# A minibinder against an RNA-binding protein from Rothia

A glutamate sat beside a hydrophobic patch on the target, an RNA-binding protein from Rothia, and two arginines of the starting 90-residue binder converged on it.

Target sequence: MEPHVQNYWKRFLGASGLSLTTDCYGAFSFGSNPNQVAHLLSLILAGDKTATSSAVIEYEATKTPMPERGSLSILLDGYGQPGCIIETHAVQKLPFSEMNFALCSKEGEDDNLKSWQTKHLKFFKEIAQEFGQEFTDQSEIIFEEFRVIYSS

Starting binder: MLVPAKQEYEKDGYLIELEYRPDDIDPRYAWARLRLIKGDAVQVSYHRFPVDPADDPASGRISIESLRRMRPRAAVEVLRAGLLFFPFRD

Backbone model:
Amino acid sequence: MEPHVQNYWKRFLGASGLSLTTDCYGAFSFGSNPNQVAHLLSLILAGDKTATSSAVIEYEATKTPMPERGSLSILLDGYGQPGCIIETHAVQKLPFSEMNFALCSKEGEDDNLKSWQTKHLKFFKEIAQEFGQEFTDQSEIIFEEFRVIYSS
Amino acid sequence: MLVPAKQEYEKDGYLIELEYRPDDIDPRYAWARLRLIKGDAVQVSYHRFPVDPADDPASGRISIESLRRMRPRAAVEVLRAGLLFFPFRD
């Protein structure tokens, strides 16, 4: 990681009493432009967004480990600066068709299940197609719940 | 075969800058540094993966296997940026 991101991680470890060898799952942002990234980060810091979903295929196709309970990640702002650290506290694997509003409402971006389904089905189908595969209502997704544990 | 540790290409209207970066703390791992660029917007992310024995970042070159870890992640992130963030911004 770049020095400014690495230094943020080390400050967190020091403040939390964690070992320097503590695993960082990744550093990333939610959003496609600085304004959207700032908005989603504000929802996370406010506790209005506490979950995210991904397709199992993206982990398999990229050979990346799935997040696990206890995984720690750095969230970046729209300019690549660290904004907070999140801890994954629950991970569920479920067929796409088994999503419900009690779960997807925790993502903070959809008012109803159909809104979430329309957006995510399109997204997951495009991911599968990128890797020559099919995504259906029975294809598995990962529902990850997280909380902010460091915001300085 | 070795390839450049830094890659630039375009996908779906994004200029993509992809860079292999060794992990300064744990030498068993490396980071894919990904920059997605569209207009004024720049999104940066870091994705960790195990090093391949053929990686030679000091020479600016890495294995095909490491590139095959990094490029698929870039493709996923371009799709995520383009598809999940569109409706609440005007």

That glutamate was target E58. The binder's helix covered it and nearby F123, I127 and F131, while binder strand 5 paired with the target loop at A27. All structures and binding outcomes here were computed, not measured. Each trial changed the parent sequence, meaning the best binder so far.

## The helix and its flanks

Trial 1 made V44E/L84D/F85N. Binder V44 had grazed target F28, S29 and L76, L84 had grazed K119, and F85 had no stable partner. Introducing these changes was predicted to lower binding greatly. No reliable pose emerged, so the cost of trading three hydrophobic side chains for polar ones could not be traced to contacts.

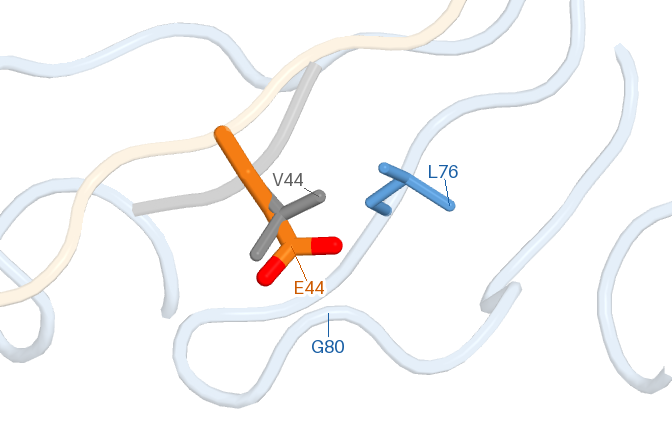
V44E near target L76 and G80, with the old side chain gray, the new one orange and target residues blue. In every panel, a dashed line is a polar contact in that particular model; the description keeps to bonds found in a majority of the models.

Trial 2 made D26S/P72A/F85G. Binder loop residue D26 had faced target D23, helical P72 had rested on T62 and F131, and F85 was unengaged. With these changes, predicted engagement was greatly enhanced, and this became the parent sequence. A72 kept both partners, G85's backbone hydrogen-bonded to target S32 and Q36, and binder R48 gained a bond to target C24's backbone. Relieved charge repulsion, a more regular helix and a more flexible loop may each have helped.

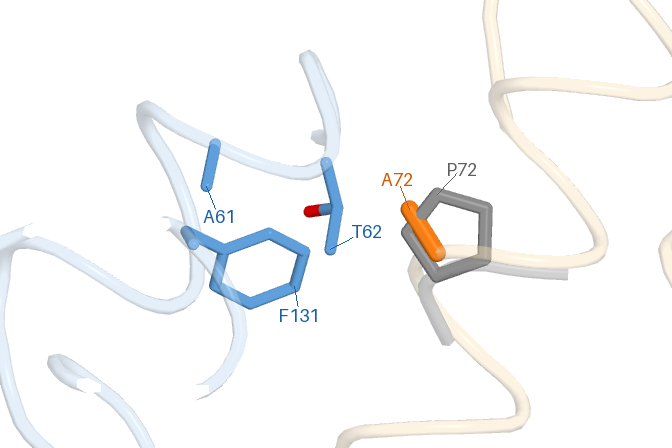
P72A beside target A61, T62 and F131.

Trial 3 made A75L/V76A/R80K in the helix. A75 had touched target E130, V76 had nestled among E58, I127 and F131, and R80 had paired with E58 while lying against F123. The variant was predicted to lose much affinity. L75 added target F131 and K80 kept both partners, but A76 no longer reached I127, perhaps leaving the patch underfilled.

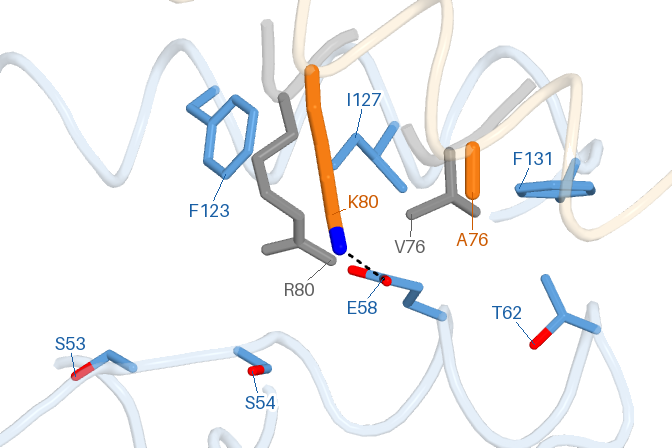
V76A and R80K near target E58, F123, I127 and F131.

## Strand 5 and the helix face

Trial 4 made S45L/R48E in strand 5. S45 had leaned on target F28, while R48 had formed a salt bridge with D23 and bonded to C24's backbone. When these changes were applied, modelled binding weakened sharply. L45 still met target F28, but E48 touched only Y25. Reversing the charge near an aspartate was a likely cost.

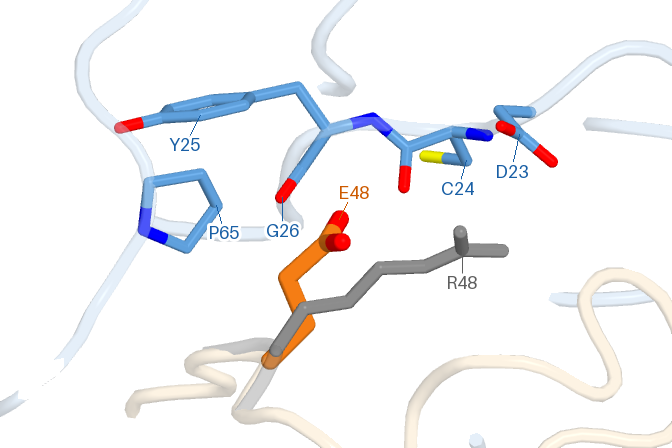
R48E near target D23, C24 and Y25.

Trial 5 made Y46F/R73V. Binder Y46 had contacted target M1, E2 and A27, bonding to E2's backbone, and R73 had engaged E58, T62 and T64. The variant's predicted grip was looser than before. F46 kept the packing and strand pairing but lost the E2 bond, while V73 touched only T62. Either loss of polar contacts could explain the decline.

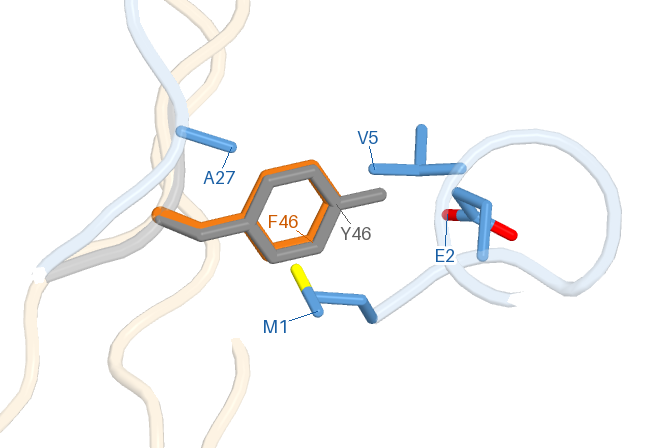
Y46F among target M1, E2, V5 and A27.

Trial 6 made S45E/F88P. Binder S45 had touched target F28, and loop residue F88 had skimmed S115. Predicted affinity showed no real departure from the parent sequence, which was retained. E45 still lay against F28 and P88 had no lasting contact, suggesting some latitude at both positions.

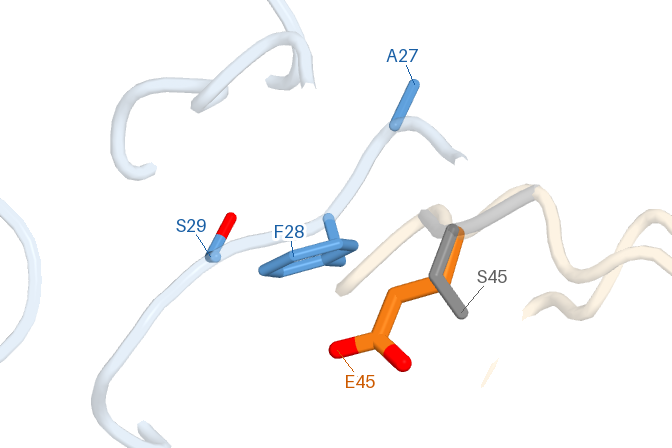
S45E beside target A27, F28 and S29.

Trial 7 made S26Y/R80V/L84H. Binder S26 had grazed target D23, R80 had held E58 and F123, and L84 had covered K119, H120 and F123. Introducing the trio was predicted to lower binding steeply. Y26 gained target T21, but V80 lost the salt bridge and H84 disengaged, so losses along the helix probably outweighed the new loop contact.

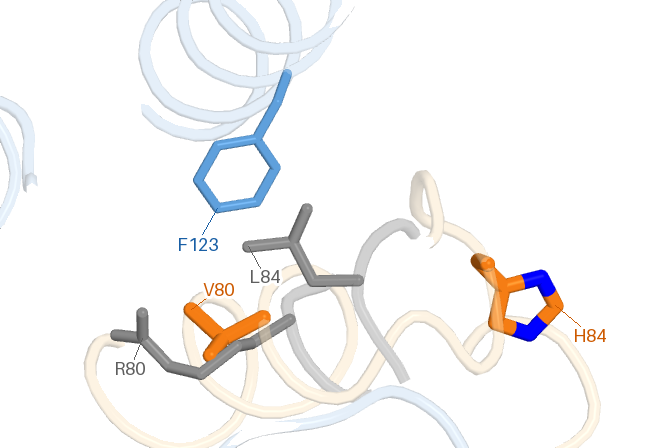
L84H and R80V near target F123, with the old binder laid onto the new pose.

Trial 8 made L79R/G85N/P87L. Binder L79 had lain against target F123, E126 and I127, G85 had bonded to S32 and Q36, and P87 had no regular partner. Once the binder took these on, predicted engagement was impaired. R79 paired with target E130, N85 bonded to S32 and N33, and L87 reached K119. However, position 79 left F123 and binder L84 lost its three partners, packing that the new contacts apparently could not replace.

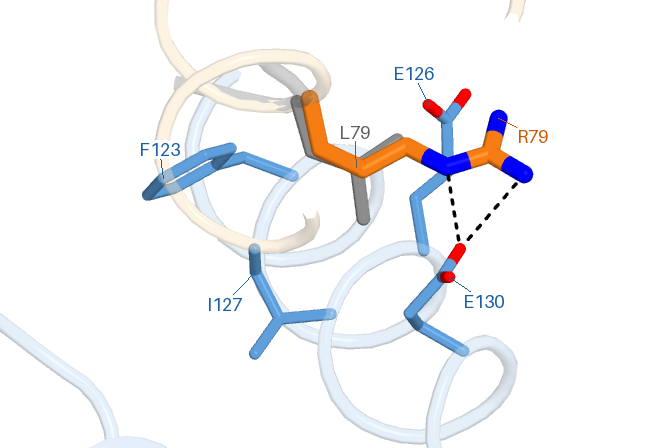
L79R among target F123, E126, I127 and E130.

## The target's N-terminus and helical patch

Trial 9 made R21L/S45Y in the sheet. R21 had brushed target M1 and E2, and S45 had touched F28. The variant was predicted to lose affinity. L21 settled against M1 and Y45 against F28, while binder R48 lost its bond to target C24. The bulky tyrosine may have nudged the strand, though the contacts gave no clear explanation.

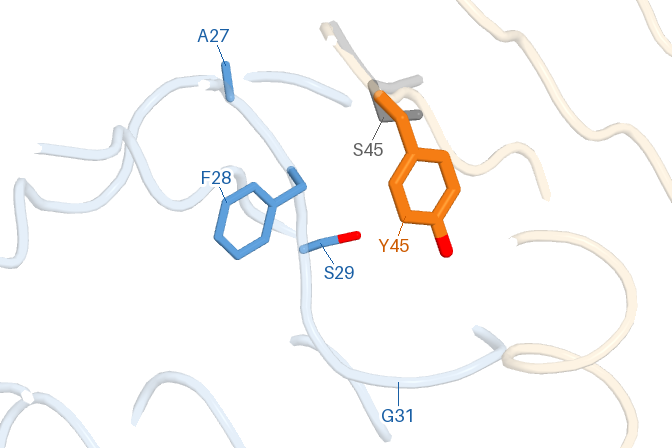
S45Y near target F28, S29 and G31.

Trial 10 made W31G/R73S/L83M. W31, on binder strand 4, had spanned target M1, C24, Y25 and G26. Binder R73 had engaged E58, T62 and T64, and L83 had covered K122, F123 and E126. With the changes applied, computed binding weakened greatly. The pose shifted, G31 lost contact, S73 lost the salt bridge and M83 kept only F123. Both sheet and helix probably lost support.

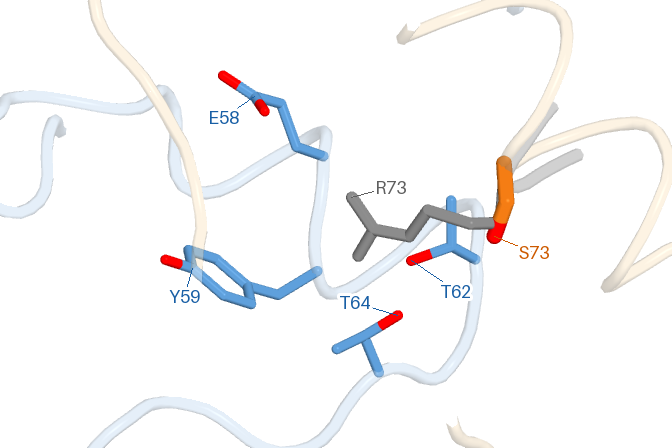
R73S near target E58, T62 and T64.

Trial 11 made R21K/Y46V/L84V. Binder R21 had skimmed target M1 and E2, Y46 had contacted those and A27, and L84 had covered K119, H120 and F123. The modelled grip was far looser. K21 remained marginal, V46 kept only A27, and V84 merely brushed target S32. Valine seemed too short at either site, even though strand pairing survived.

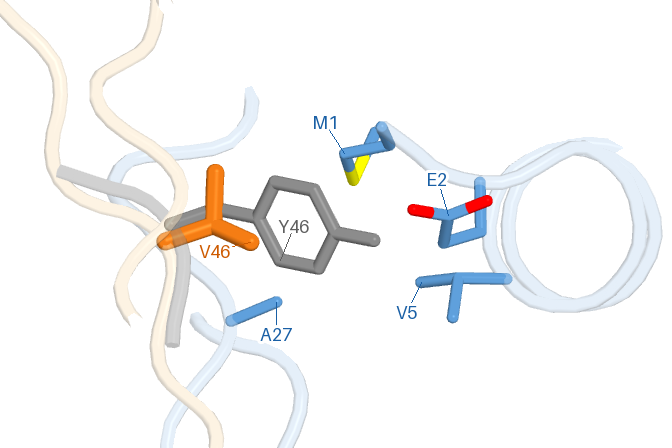
Y46V among target M1, E2, V5 and A27.

Trial 12 made R48L/V76L/L79Y. Binder R48 had held target D23 and C24, while V76 and L79 together had covered the hydrophobic patch. Predicted affinity showed a large decline from the parent sequence. Without a dependable pose, the removed charge and crowding by larger helix residues remained only possible explanations.

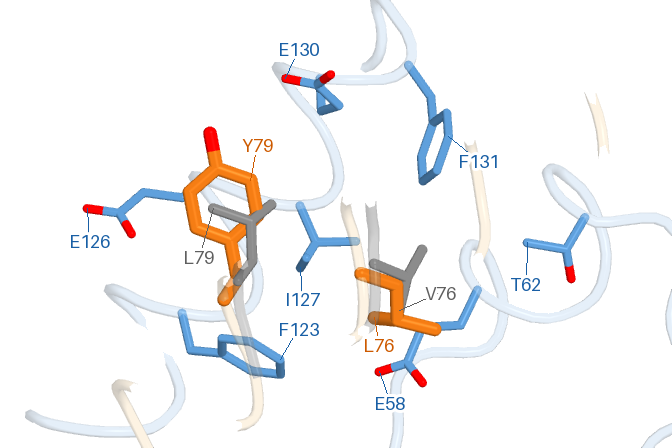
V76L and L79Y near target F123, I127 and F131.

Trial 13 made K11Y/R80I/F88S. K11, on binder strand 2, had formed a salt bridge with target E130, R80 had formed another with E58, and F88 had grazed S115. Introducing these changes was predicted to lower binding greatly. Y11 hydrogen-bonded to E130, I80 kept target F123, and S88 was unengaged. As with valine, packing alone at position 80 appeared insufficient, although two salt bridges vanished together here.

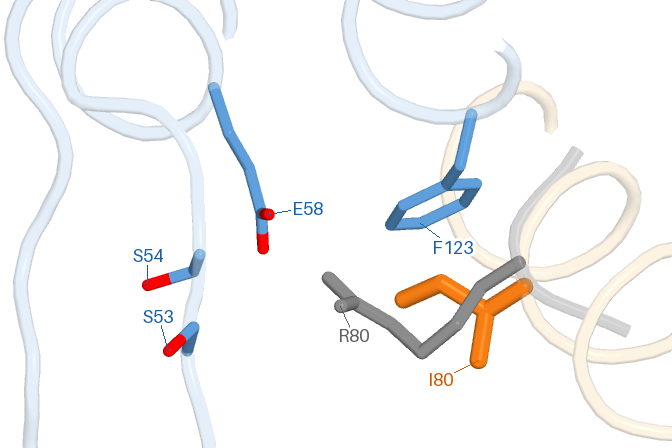
R80I near target S53, E58 and F123.

## Charges around target E2, D23 and E58

Trial 14 made R21E/F49I. Both binder residues had been peripheral, R21 near target M1 and E2, and F49 near T64. With this pair, predicted engagement was enhanced, and the variant became the parent sequence. E21 hydrogen-bonded to M1's backbone, while I49 stayed peripheral. Binder R48 also reached target P65, and R73 bonded to E58's backbone. Glutamate may suit the target's positively charged amino terminus, but neither change was tested alone.

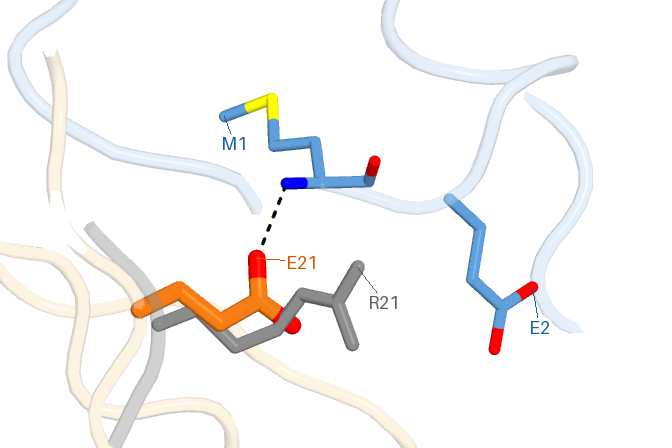
R21E beside target M1 and E2.

Trial 15 made S45T/Y46R. Binder S45 had touched target F28, and Y46 had rested on M1 and A27 while bonding to E2's backbone. The variant was expected to lose much affinity. T45 kept F28, and R46 formed a salt bridge with E2 but gave up the E2 backbone bond and A27 packing. A charge pair was apparently a poor substitute for the tyrosine's fit.

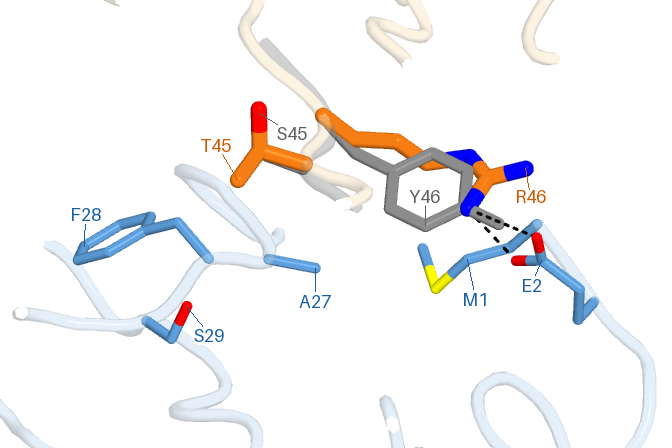
Y46R and S45T near target M1, E2, A27 and F28.

Trial 16 made R33P/R68K/R73H. Binder R33 had paired with target E2, R68 had brushed A61, and R73 had held E58 and T64. When these were applied, modelled binding weakened. P33 and K68 had no stable partners, and H73 contacted T62 and T64 but not E58. The two lost salt bridges, or proline distorting strand 4, could have been responsible.

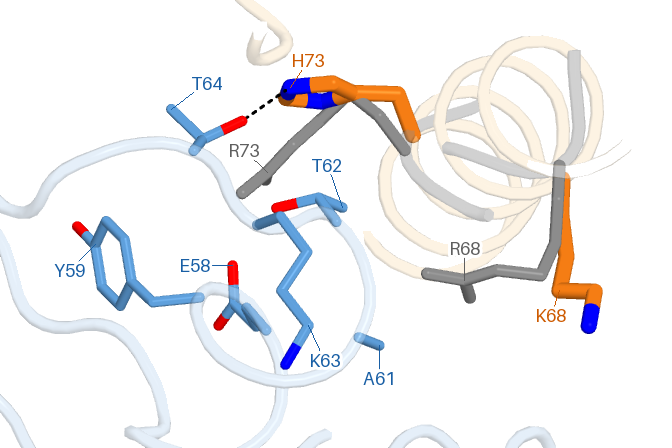
R73H and R68K near target E58, A61, T62 and T64.

Trial 17 made R48P/V76E/L83M. Binder R48 had engaged target D23, C24 and P65, V76 had met E58, I127 and F131, and L83 had covered K122, F123 and E126. The predicted grip was far looser. No trustworthy pose remained to explain this, but proline disfavors strands, and E76 would bring a negative charge into the patch beside target E58.

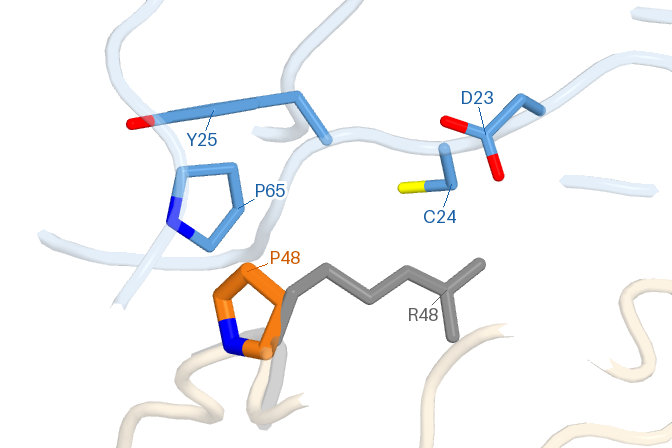
R48P near target D23, C24 and P65, with the variant laid onto the earlier design's pose.

## The whole interface

The best design came from trial 14 and carried R21E/D26S/F49I/P72A/F85G. Its predicted binding ranked far above that of the start.

Final binder: MLVPAKQEYEKDGYLIELEYEPDDISPRYAWARLRLIKGDAVQVSYHRIPVDPADDPASGRISIESLRRMRARAAVEVLRAGLLGFPFRD

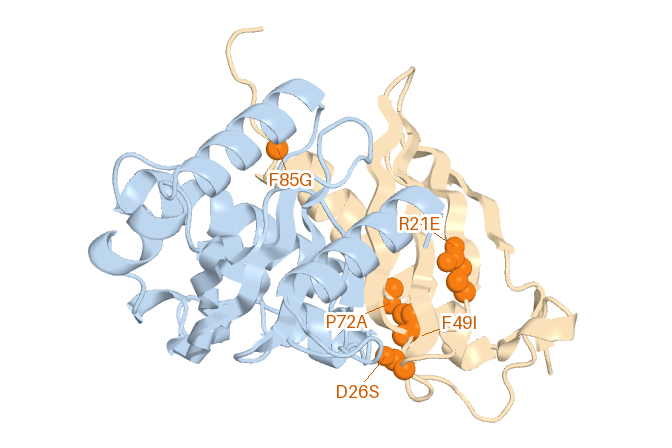
The final complex, with the target pale blue, the binder pale orange and side chains that differ from the start as orange spheres.

Because changes came in groups, individual preferences remained inferences. On the binder's helix, the predictions favored arginines at 73 and 80 to reach target E58, valine at 76 against I127 and F131, and leucines at 79, 83 and 84 around F123. On the sheet, they favored aromatic W31 and Y46 against target M1 and the loop from C24 to A27, with basic K11, R33 and R48 facing target E130, E2 and D23, respectively.

At the binder's margins, they favored glutamate at 21 and small residues at 26, 72 and 85, and tolerated S45E/F88P. They disfavored variants that put acids opposite target D23 or into the hydrophobic patch, shrank the main packing residues, placed proline in the contacting strands, or traded established packing for a new salt bridge.